The surface that the binder covers is a stretch of strands on a phage tail protein, where small polar serines and threonines lie among greasy valines, alanines and phenylalanines, with a positively charged arginine close by. The binder is a minibinder of 70 residues. Everything said here about structure and binding is a computer prediction; nothing has been tested at the bench.

The target is a tail protein from an unclassified member of the Dolichocephalovirinae: MASVIYDSFMQDLATAGLNMDTDTFKVALVTSAYVADKGLHDRFNDITGEVVGTGYTQSGQVSDGTLTLDTALHRLDITFGNVTWAGSTLTARGCVIYKVGATPALSPLVAYVDFGQNVSSTSAAFAVTFSSALRLQN
The binder at the outset, and so the first parent sequence: NNSRPNWLVPAVAREAGDTVTLVHDGETRTMNRREAREFLAYLRRLRAEGEIEYAGDIEAMIYVLEAVLQ

The predicted pose of the binder on its target:
Amino acid sequence: MASVIYDSFMQDLATAGLNMDTDTFKVALVTSAYVADKGLHDRFNDITGEVVGTGYTQSGQVSDGTLTLDTALHRLDITFGNVTWAGSTLTARGCVIYKVGATPALSPLVAYVDFGQNVSSTSAAFAVTFSSALRLQN
Amino acid sequence: NNSRPNWLVPAVAREAGDTVTLVHDGETRTMNRREAREFLAYLRRLRAEGEIEYAGDIEAMIYVLEAVLQ
Repeated sequence: MASVIYDSFMQDLATAGLNMDTDTFKVALVTSAYVADKGLHDRFNDITGEVVGTGYTQSGQVSDGTLTLDTALHRLDITFGNVTWAGSTLTARGCVIYKVGATPALSPLVAYVDFGQNVSSTSAAFAVTFSSALRLQN
Repeated sequence: NNSRPNWLVPAVAREAGDTVTLVHDGETRTMNRREAREFLAYLRRLRAEGEIEYAGDIEAMIYVLEAVLQ
């Protein structure tokens, strides 16, 4: 399974459906039962196979967006904050990043990020972050 | 593969018993706790030396290793 940017993210960004600076974003863990469809999945209610396990926070944890504009490189970087589930017993294949709306059906998706393998914790920390940014390059 | 400039690259770490697993950029590192602390110390030295090219990778791996080695 491959990481994707959801098609709807591009439209939501262009139509002010997302403010990457001020909106609240979450990272939610999913199992290999979730198969991302970048064309058809557009809101959090489309997500199946969210992780269930001790220590996992339902619907994920807040991961704030931070924007960095580099005018020398002609680039906008969008980074997301770190998340950790302490004392967790779970297996995840990847995660989804989304804006927290009033309901799952009103919560726009940003990306599915694949870990490349199933990753499991047993009564221990499970930590996720991102070593690169979502970039808009001119 | 970090050759995709518009993609988020995850770093994930977990602990099970004395085993620490770090998954980053398509690679898996399996270490005992002592090896993980030595690798963390190495990453912290790289950060202190002002490594620029891999700064994001170094910060991400430091974060997830610190979170699991507490």

Two parts of the binder do most of the work in the starting model. Strand 2 lies along the target's strands: Val9, Ala11 and Ala13 pair with them backbone to backbone, while Leu8, Pro10 and Val12 turn side chains toward target residues such as Val113, Phe115 and Phe130. Helix 2 adds Asp57, Ala60, Tyr63 and Val64. Each trial is compared with the parent sequence, and its swaps are carried forward only if the predictions improve.

Problem: What happens when helix 2 of the binder takes three larger side chains at once, p.Asp57His/Ala60His/Ala67Trp?

Solution: The trio is predicted to be strongly damaging, and the parent sequence stays. In the parent, Asp57 hydrogen-bonds to target Ser131, Ala60 rests on the same serine, and Ala67 makes only slight contact. The new complex is not modelled with confidence, so its contacts cannot be read. Bulk where small alanines sat may be one cause, but the swaps are not separated.

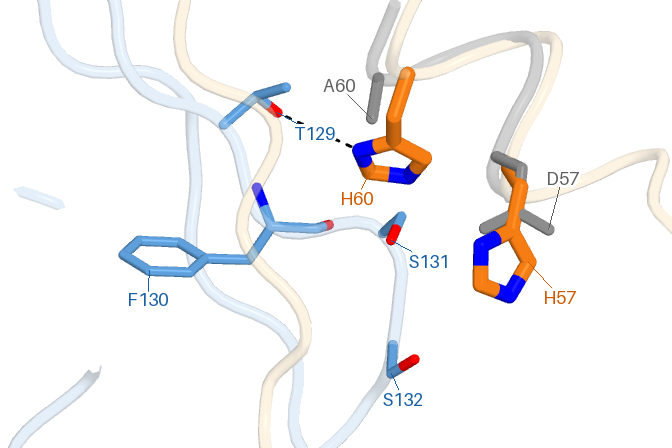
The p.Asp57His and p.Ala60His swaps near target Thr129, Phe130, Ser131 and Ser132, with the old side chains gray, the new ones orange and the target's residues blue. Dashes in these pictures mark polar contacts in a single prediction; the discussion ignores those that don't recur across predictions.

Problem: Now p.Ala11Met/Thr28Asp/Ala60Val/Ala67Val, which touches strand 2, strand 4 and helix 2. Can the binder absorb it?

Solution: It underperforms the parent sequence in silico and is dropped. Ala11 pairs through its backbone with target Thr129, Thr28 hydrogen-bonds to target Gln117, and Ala60 packs against Ser131. No trustworthy arrangement replaces these. Larger side chains at the alanines may crowd the interface, though no single swap can be blamed.

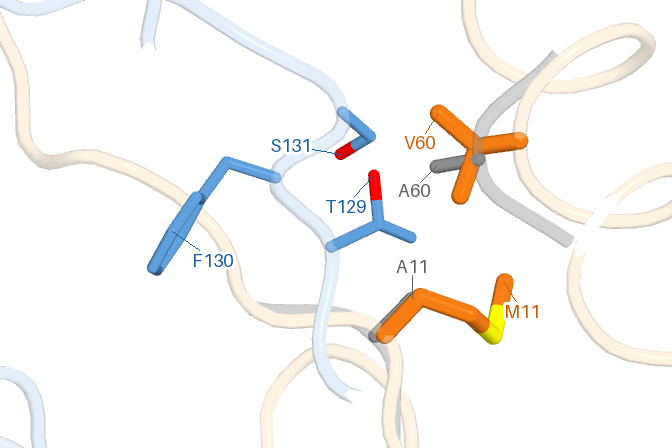
The p.Ala11Met and p.Ala60Val swaps beside target Thr129, Phe130 and Ser131.

Problem: Consider p.Glu15Met/Asp57Ala/Tyr63Lys/Val64Leu, one swap at the end of strand 2 and three on helix 2. What should we expect?

Solution: Little changes; the set is predicted to be tolerated, but the parent sequence is kept. Lys63 gives up most of Tyr63's contacts with target Asn82, Val83, Thr84 and Thr129, and Ala57 loses the hydrogen bond to Ser131. Leu64 still covers Ala127, Val128 and Thr129, and Met15 gains backbone pairing with Ala125. Gains and losses may roughly cancel, with Leu64 staying as nonpolar as valine.

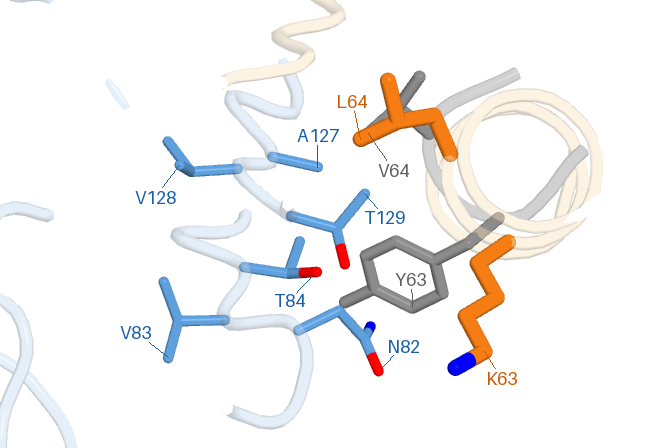
The p.Tyr63Lys and p.Val64Leu swaps near target Asn82, Val83, Thr84, Ala127, Val128 and Thr129.

Problem: Suppose helix 2 takes p.Gly56Ala/Tyr63Arg. Does an arginine serve where the tyrosine was?

Solution: The modelled interaction gets stronger, and both swaps enter the parent sequence. Arg63 keeps its packing on target Asn82 but loses the tyrosine's contacts with Val83, Thr84 and Thr129. Ala56 touches Ser131 only lightly, as Gly56 did. Along strand 2, Arg14 now packs on Phe126 and Glu15 pairs with Ala125. A long, charged side chain may suit the polar Asn82, but the pair is untested separately.

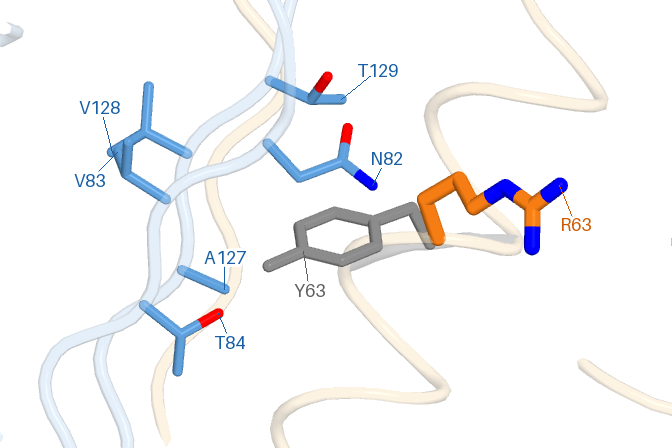
The p.Tyr63Arg swap beside target Asn82, Val83, Thr84, Ala127, Val128 and Thr129.

Problem: Next comes p.Val9His/Ala56Gly, placing a histidine in strand 2 and returning helix 2 to its earlier glycine. Is this an even trade?

Solution: No, it is predicted to be damaging, and the parent sequence stands. Yet His9 keeps the backbone bonds to target Ser131 and the packing on Ser132, and Gly56 still grazes Ser131. What disappears is the contact of the binder's own His24 with Ser131. The contacts at the swapped sites do not explain the drop.

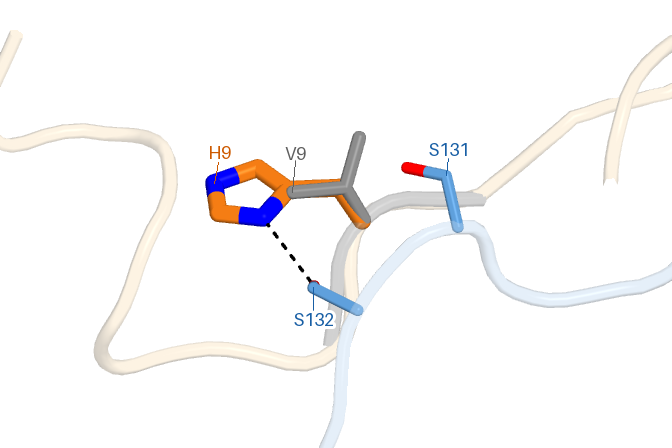
The p.Val9His swap beside target Ser131 and Ser132.

Problem: A single swap, p.Pro5Leu, falls in the loop before strand 2. What does a leucine do there?

Solution: It makes the modelled interaction weaker, and Pro5 remains. The contacts alone would suggest otherwise: Pro5 only brushes target Arg135, whereas Leu5 packs on Ile5, Phe9, Met10 and Leu136. Extra greasy contact does not guarantee a better prediction, and the contact list offers no reason here.

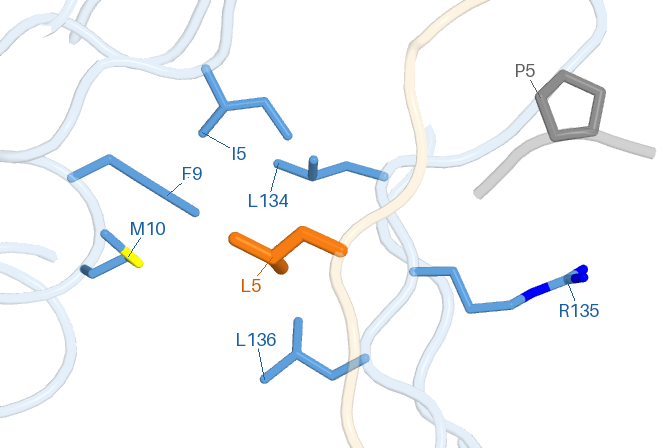
The p.Pro5Leu swap near target Ile5, Phe9, Met10, Leu134, Arg135 and Leu136, with the old binder laid onto the new pose.

Problem: Three neighbours in strand 2 change together in p.Val9Leu/Pro10Leu/Ala11Asp. Will the strand still pair with the target?

Solution: The set falls far behind the parent sequence in silico and goes no further. Val9 and Ala11 had paired with target Ser131 and Thr129, and Pro10 had packed on Val113, Phe115 and Phe130. The model no longer settles on a reliable placement. A charged aspartate in a largely nonpolar stretch is a plausible burden, but its share is unknown.

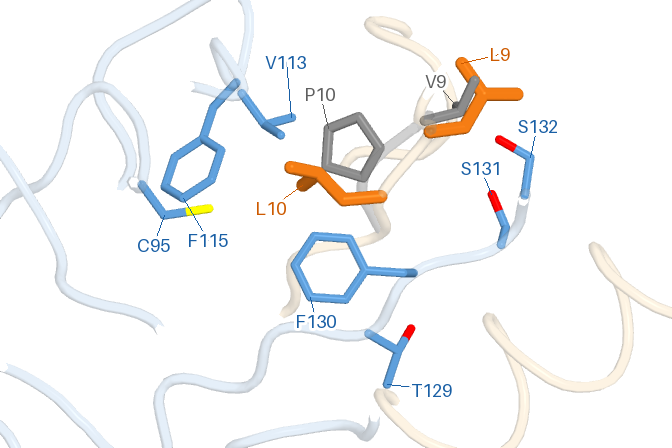
The p.Val9Leu and p.Pro10Leu swaps near target Cys95, Val113, Phe115, Thr129, Phe130, Ser131 and Ser132.

Problem: What of p.Pro10Glu/Ala56Gln/Val64Ala, which alters strand 2 once and helix 2 twice?

Solution: This is predicted to be heavily damaging, so the parent sequence is unchanged. Pro10 had met Val113, Phe115 and Phe130 of the target, and Val64 had covered Ala127, Val128 and Thr129. With the new trio the pose is uncertain. Glutamate brings charge to a greasy patch and alanine offers less surface than valine; either could contribute.

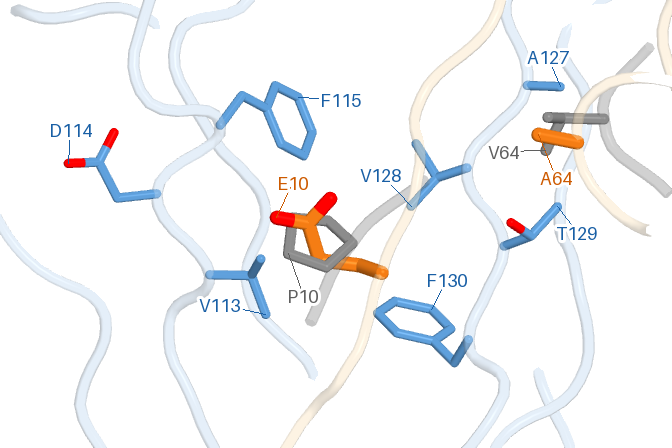
The p.Pro10Glu and p.Val64Ala swaps near target Val113, Asp114, Phe115, Ala127, Val128, Thr129 and Phe130.

Problem: Take p.Arg4Leu/Asn6Gly/Leu8Phe/Ala67Gly, spread over strand 1, the loop, strand 2 and helix 2. Does the interface hold?

Solution: It does not hold in the model: the set underperforms by a wide margin and is discarded. Leu8 had been packed among target Phe80, Val113, Phe130, Ala133 and Leu134, Asn6 lay on Arg135, and Ala67 lay on Thr84. No dependable new contacts emerge. Phenylalanine may be too large for Leu8's place, but four swaps moved together.

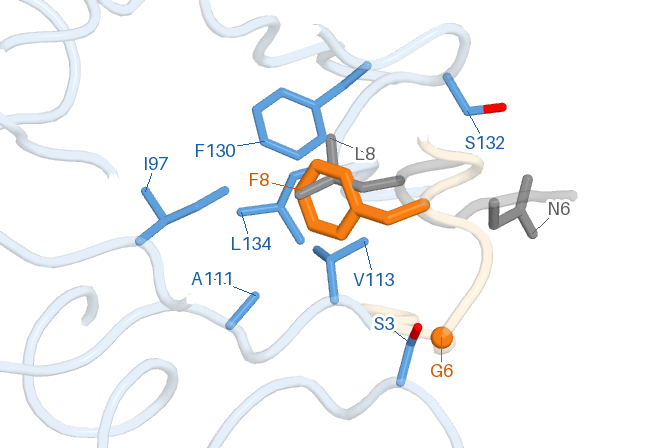
The p.Asn6Gly and p.Leu8Phe swaps near target Ser3, Ile97, Ala111, Val113, Phe130, Ser132 and Leu134.

Problem: One residue at the start of strand 2 changes in p.Trp7Arg. Can a charged chain stand in for a large aromatic one?

Solution: The swap is predicted to be highly advantageous, and Arg7 joins the parent sequence. Trp7 had packed on target Ser3, Val4 and Ile5. Arg7 gives that up but retains the backbone hydrogen bond to Ser132, while binder Arg4 and Asn6 gain hydrogen bonds to Arg135's backbone. Charge may simply suit this polar spot better than a big ring, though the contacts do not account for so large a gain.

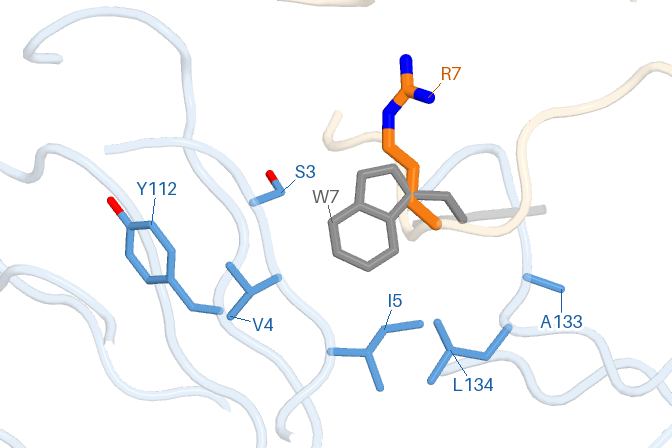
The p.Trp7Arg swap near target Ser3, Val4, Ile5, Tyr112, Ala133 and Leu134.

Problem: Four swaps arrive together at the front of the binder, p.Ser3Leu/Asn6Pro/Leu8Val/Pro10Ile. How does the strand respond?

Solution: They outperform the parent sequence in silico and are all carried forward. The pose shifts. Leu3, replacing a serine without steady contacts, packs on target Ile5, Met10 and Leu136. Pro6 reaches Val113, Phe130, Ala133 and Leu134, Val8 covers Val113, Phe115 and Val128, and Ile10 meets Phe115, Phe126 and Val128. More nonpolar surface on greasy residues is a likely reason, though credit cannot be divided. One blemish is binder Arg4 close to the like-charged Arg135.

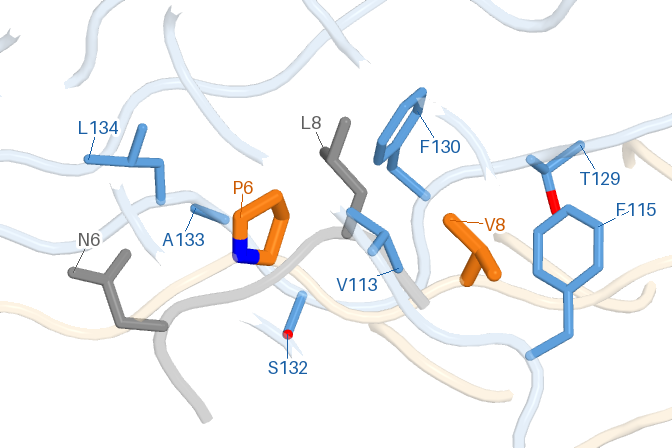
The p.Asn6Pro and p.Leu8Val swaps near target Val113, Phe115, Thr129, Phe130, Ser132, Ala133 and Leu134, with the old binder laid onto the new pose.

Problem: Now p.Val8Asn/Ile10Trp/Ala60Gln/Val64Phe alters two strand 2 residues and two on helix 2. What becomes of the contact surface?

Solution: The prediction is far worse, and the parent sequence is retained. Val8, Ile10 and Val64 had all packed on nonpolar target residues, among them Phe115 and Val128, and Ala60 had lain against Ser131. The model cannot place the altered binder with assurance. Polar asparagine fits poorly with greasy neighbours, and the aromatic rings may be too bulky, but none is tested alone.

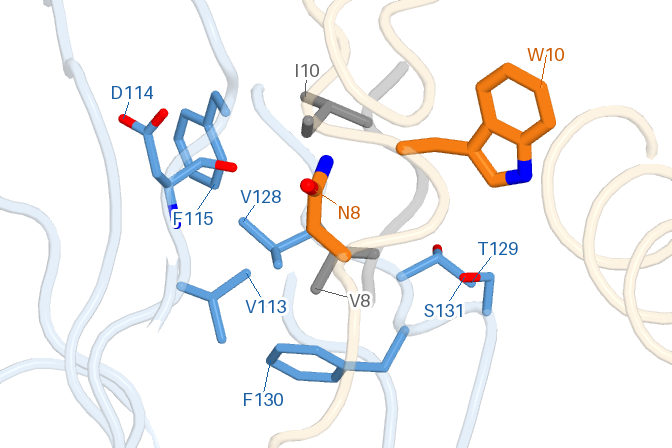
The p.Val8Asn and p.Ile10Trp swaps near target Val113, Asp114, Phe115, Val128, Thr129, Phe130 and Ser131.

Problem: In strand 4, p.Glu27Asp shortens an acidic side chain and keeps its charge. Does that matter?

Solution: Hardly; the swap is predicted to be tolerated, without a gain that would carry it forward. Both Glu27 and Asp27 make only slight contact with target Gln117. Ile10 of the binder loses its packing on Val128, with no visible penalty. A residue so lightly engaged, keeping its charge, probably has little influence.

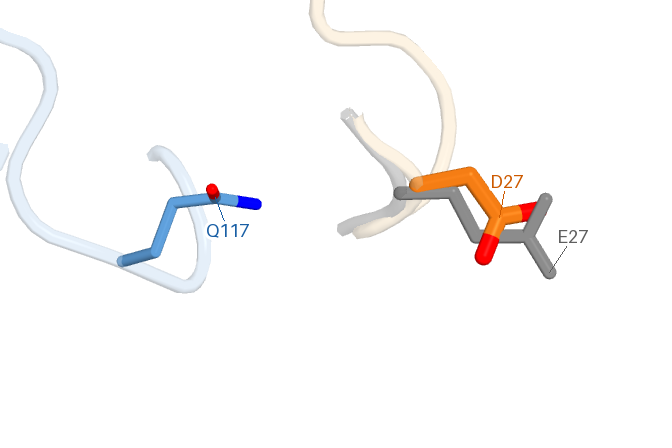
The p.Glu27Asp swap beside target Gln117.

Problem: The binder's first strand and loop take p.Asn2His/Arg4Glu/Pro5Leu. What does reversing a charge do here?

Solution: The trio is predicted to be advantageous and becomes part of the parent sequence. Glu4 keeps its backbone pairing with target Arg135 and adds a salt bridge, where Arg4 had set like charge against like. His2 keeps its pairing with Gln137 and now packs on it. Leu5 holds the same contacts as Pro5, with Ser3, Val4 and Ile5. Opposite charges attracting is the clearest likely reason, but the swaps are not isolated.

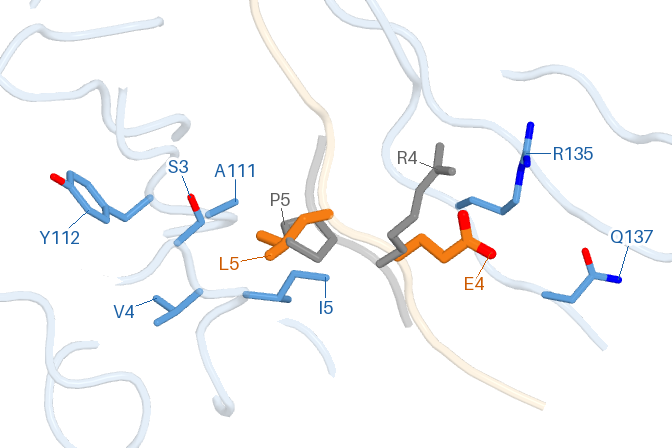
The p.Arg4Glu and p.Pro5Leu swaps near target Ser3, Val4, Ile5, Ala111, Tyr112, Arg135 and Gln137.

Problem: Try p.Leu5Ala/Arg7Met/Ala13Lys, in the loop and strand 2. Can these positions give way?

Solution: Not according to the model: the interaction gets much weaker, and the parent sequence stays. Ala5 touches only target Ser3, losing Val4 and Ile5. Met7 keeps some of Arg7's backbone bonds to Ser131 and Ser132, and Lys13 still pairs with Ala125. The smaller nonpolar surface at position 5 may contribute, alongside the loss of charge at position 7.

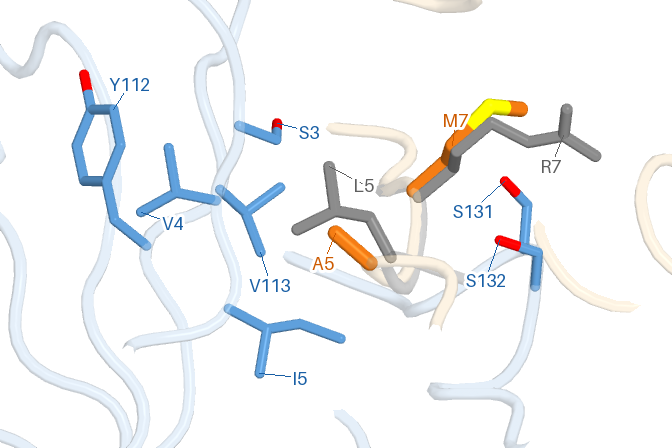
The p.Leu5Ala and p.Arg7Met swaps near target Ser3, Val4, Ile5, Tyr112, Val113, Ser131 and Ser132.

Problem: A lone swap, p.Val8Trp, puts the largest side chain into the middle of strand 2's contacts. Is bigger better?

Solution: Far from it: tryptophan is predicted to be severely damaging, and Val8 remains. Trp8 still packs on target Val113, Phe115 and Phe130 and adds Asp114, but loses Val128. Elsewhere, Arg7 and Ala56 each lose a backbone hydrogen bond, to Ser131 and Thr129. The ring is probably too large for the space that valine fills.

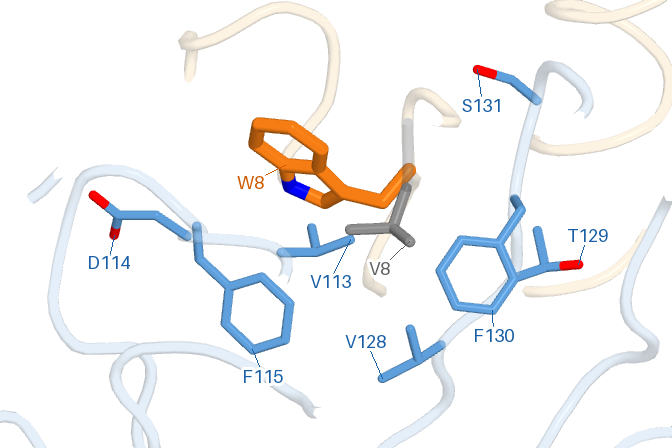
The p.Val8Trp swap near target Val113, Asp114, Phe115, Val128, Thr129, Phe130 and Ser131.

Problem: Finally for strand 2, p.Arg7Lys exchanges one positive side chain for another. Does the model tell them apart?

Solution: Barely; lysine is predicted to be tolerated, and Arg7 is kept. Lys7 holds the backbone hydrogen bonds to target Ser131 and Ser132, losing only some pairing and packing at Ser132. The shared positive charge may be why so little changes.

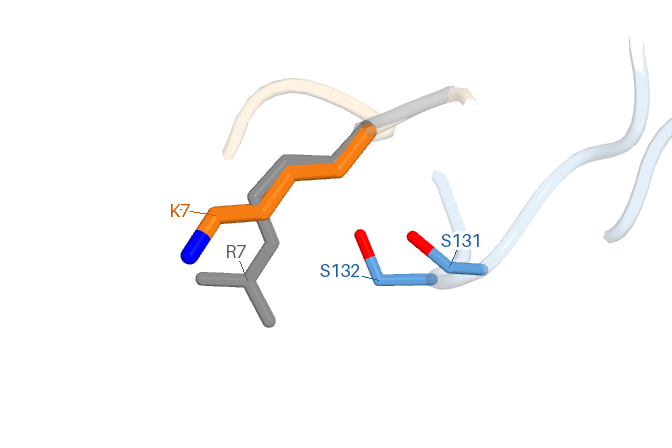
The p.Arg7Lys swap beside target Ser131 and Ser132.

The best design overall is thus the parent sequence that came out of the p.Asn2His/Arg4Glu/Pro5Leu trial, and it is predicted to be far better than the start: NHLELPRVVIAVAREAGDTVTLVHDGETRTMNRREAREFLAYLRRLRAEGEIEYAADIEAMIRVLEAVLQ

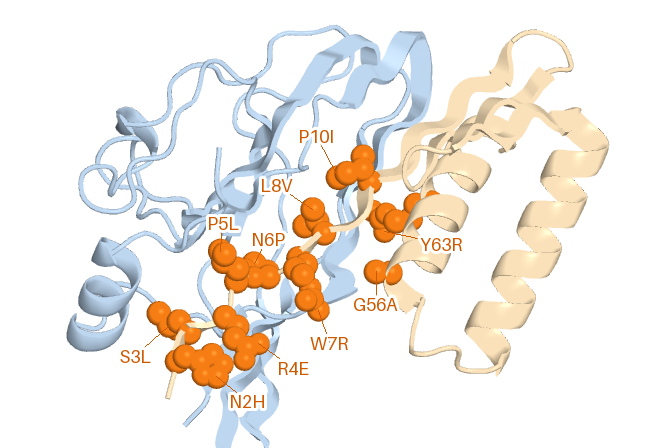
The whole final complex, with the target pale blue, the binder pale orange and the side chains that differ from the start shown as orange spheres.

What does this target want from a binder? The predictions favor a strand that pairs with the target's backbone through Val9, Ala11 and Ala13, while Val8, Ile10 and Val12 present medium-sized nonpolar side chains to Val113, Phe115, Phe126 and Val128. At position 8, tryptophan is disfavored on its own evidence; asparagine and phenylalanine there, and glutamate, leucine or tryptophan at position 10, fail only in company. Near the front, the predictions favor leucine at position 3 and an acidic residue at position 4, facing Arg135. Leucine at position 5 depends on context: it loses alone, then belongs to a winning trio. Position 7 favors a positive side chain, arginine or lysine, over tryptophan. On helix 2, small alanines at 56 and 60, a long arginine at 63 near Asn82 and Thr84, and a nonpolar valine at 64 make up the favored set, though those positions were never tested singly. The advice, then, is to match charge at Arg135, keep greasy side chains moderate in size, and avoid bulk or polarity where the strand lies against the target's nonpolar residues.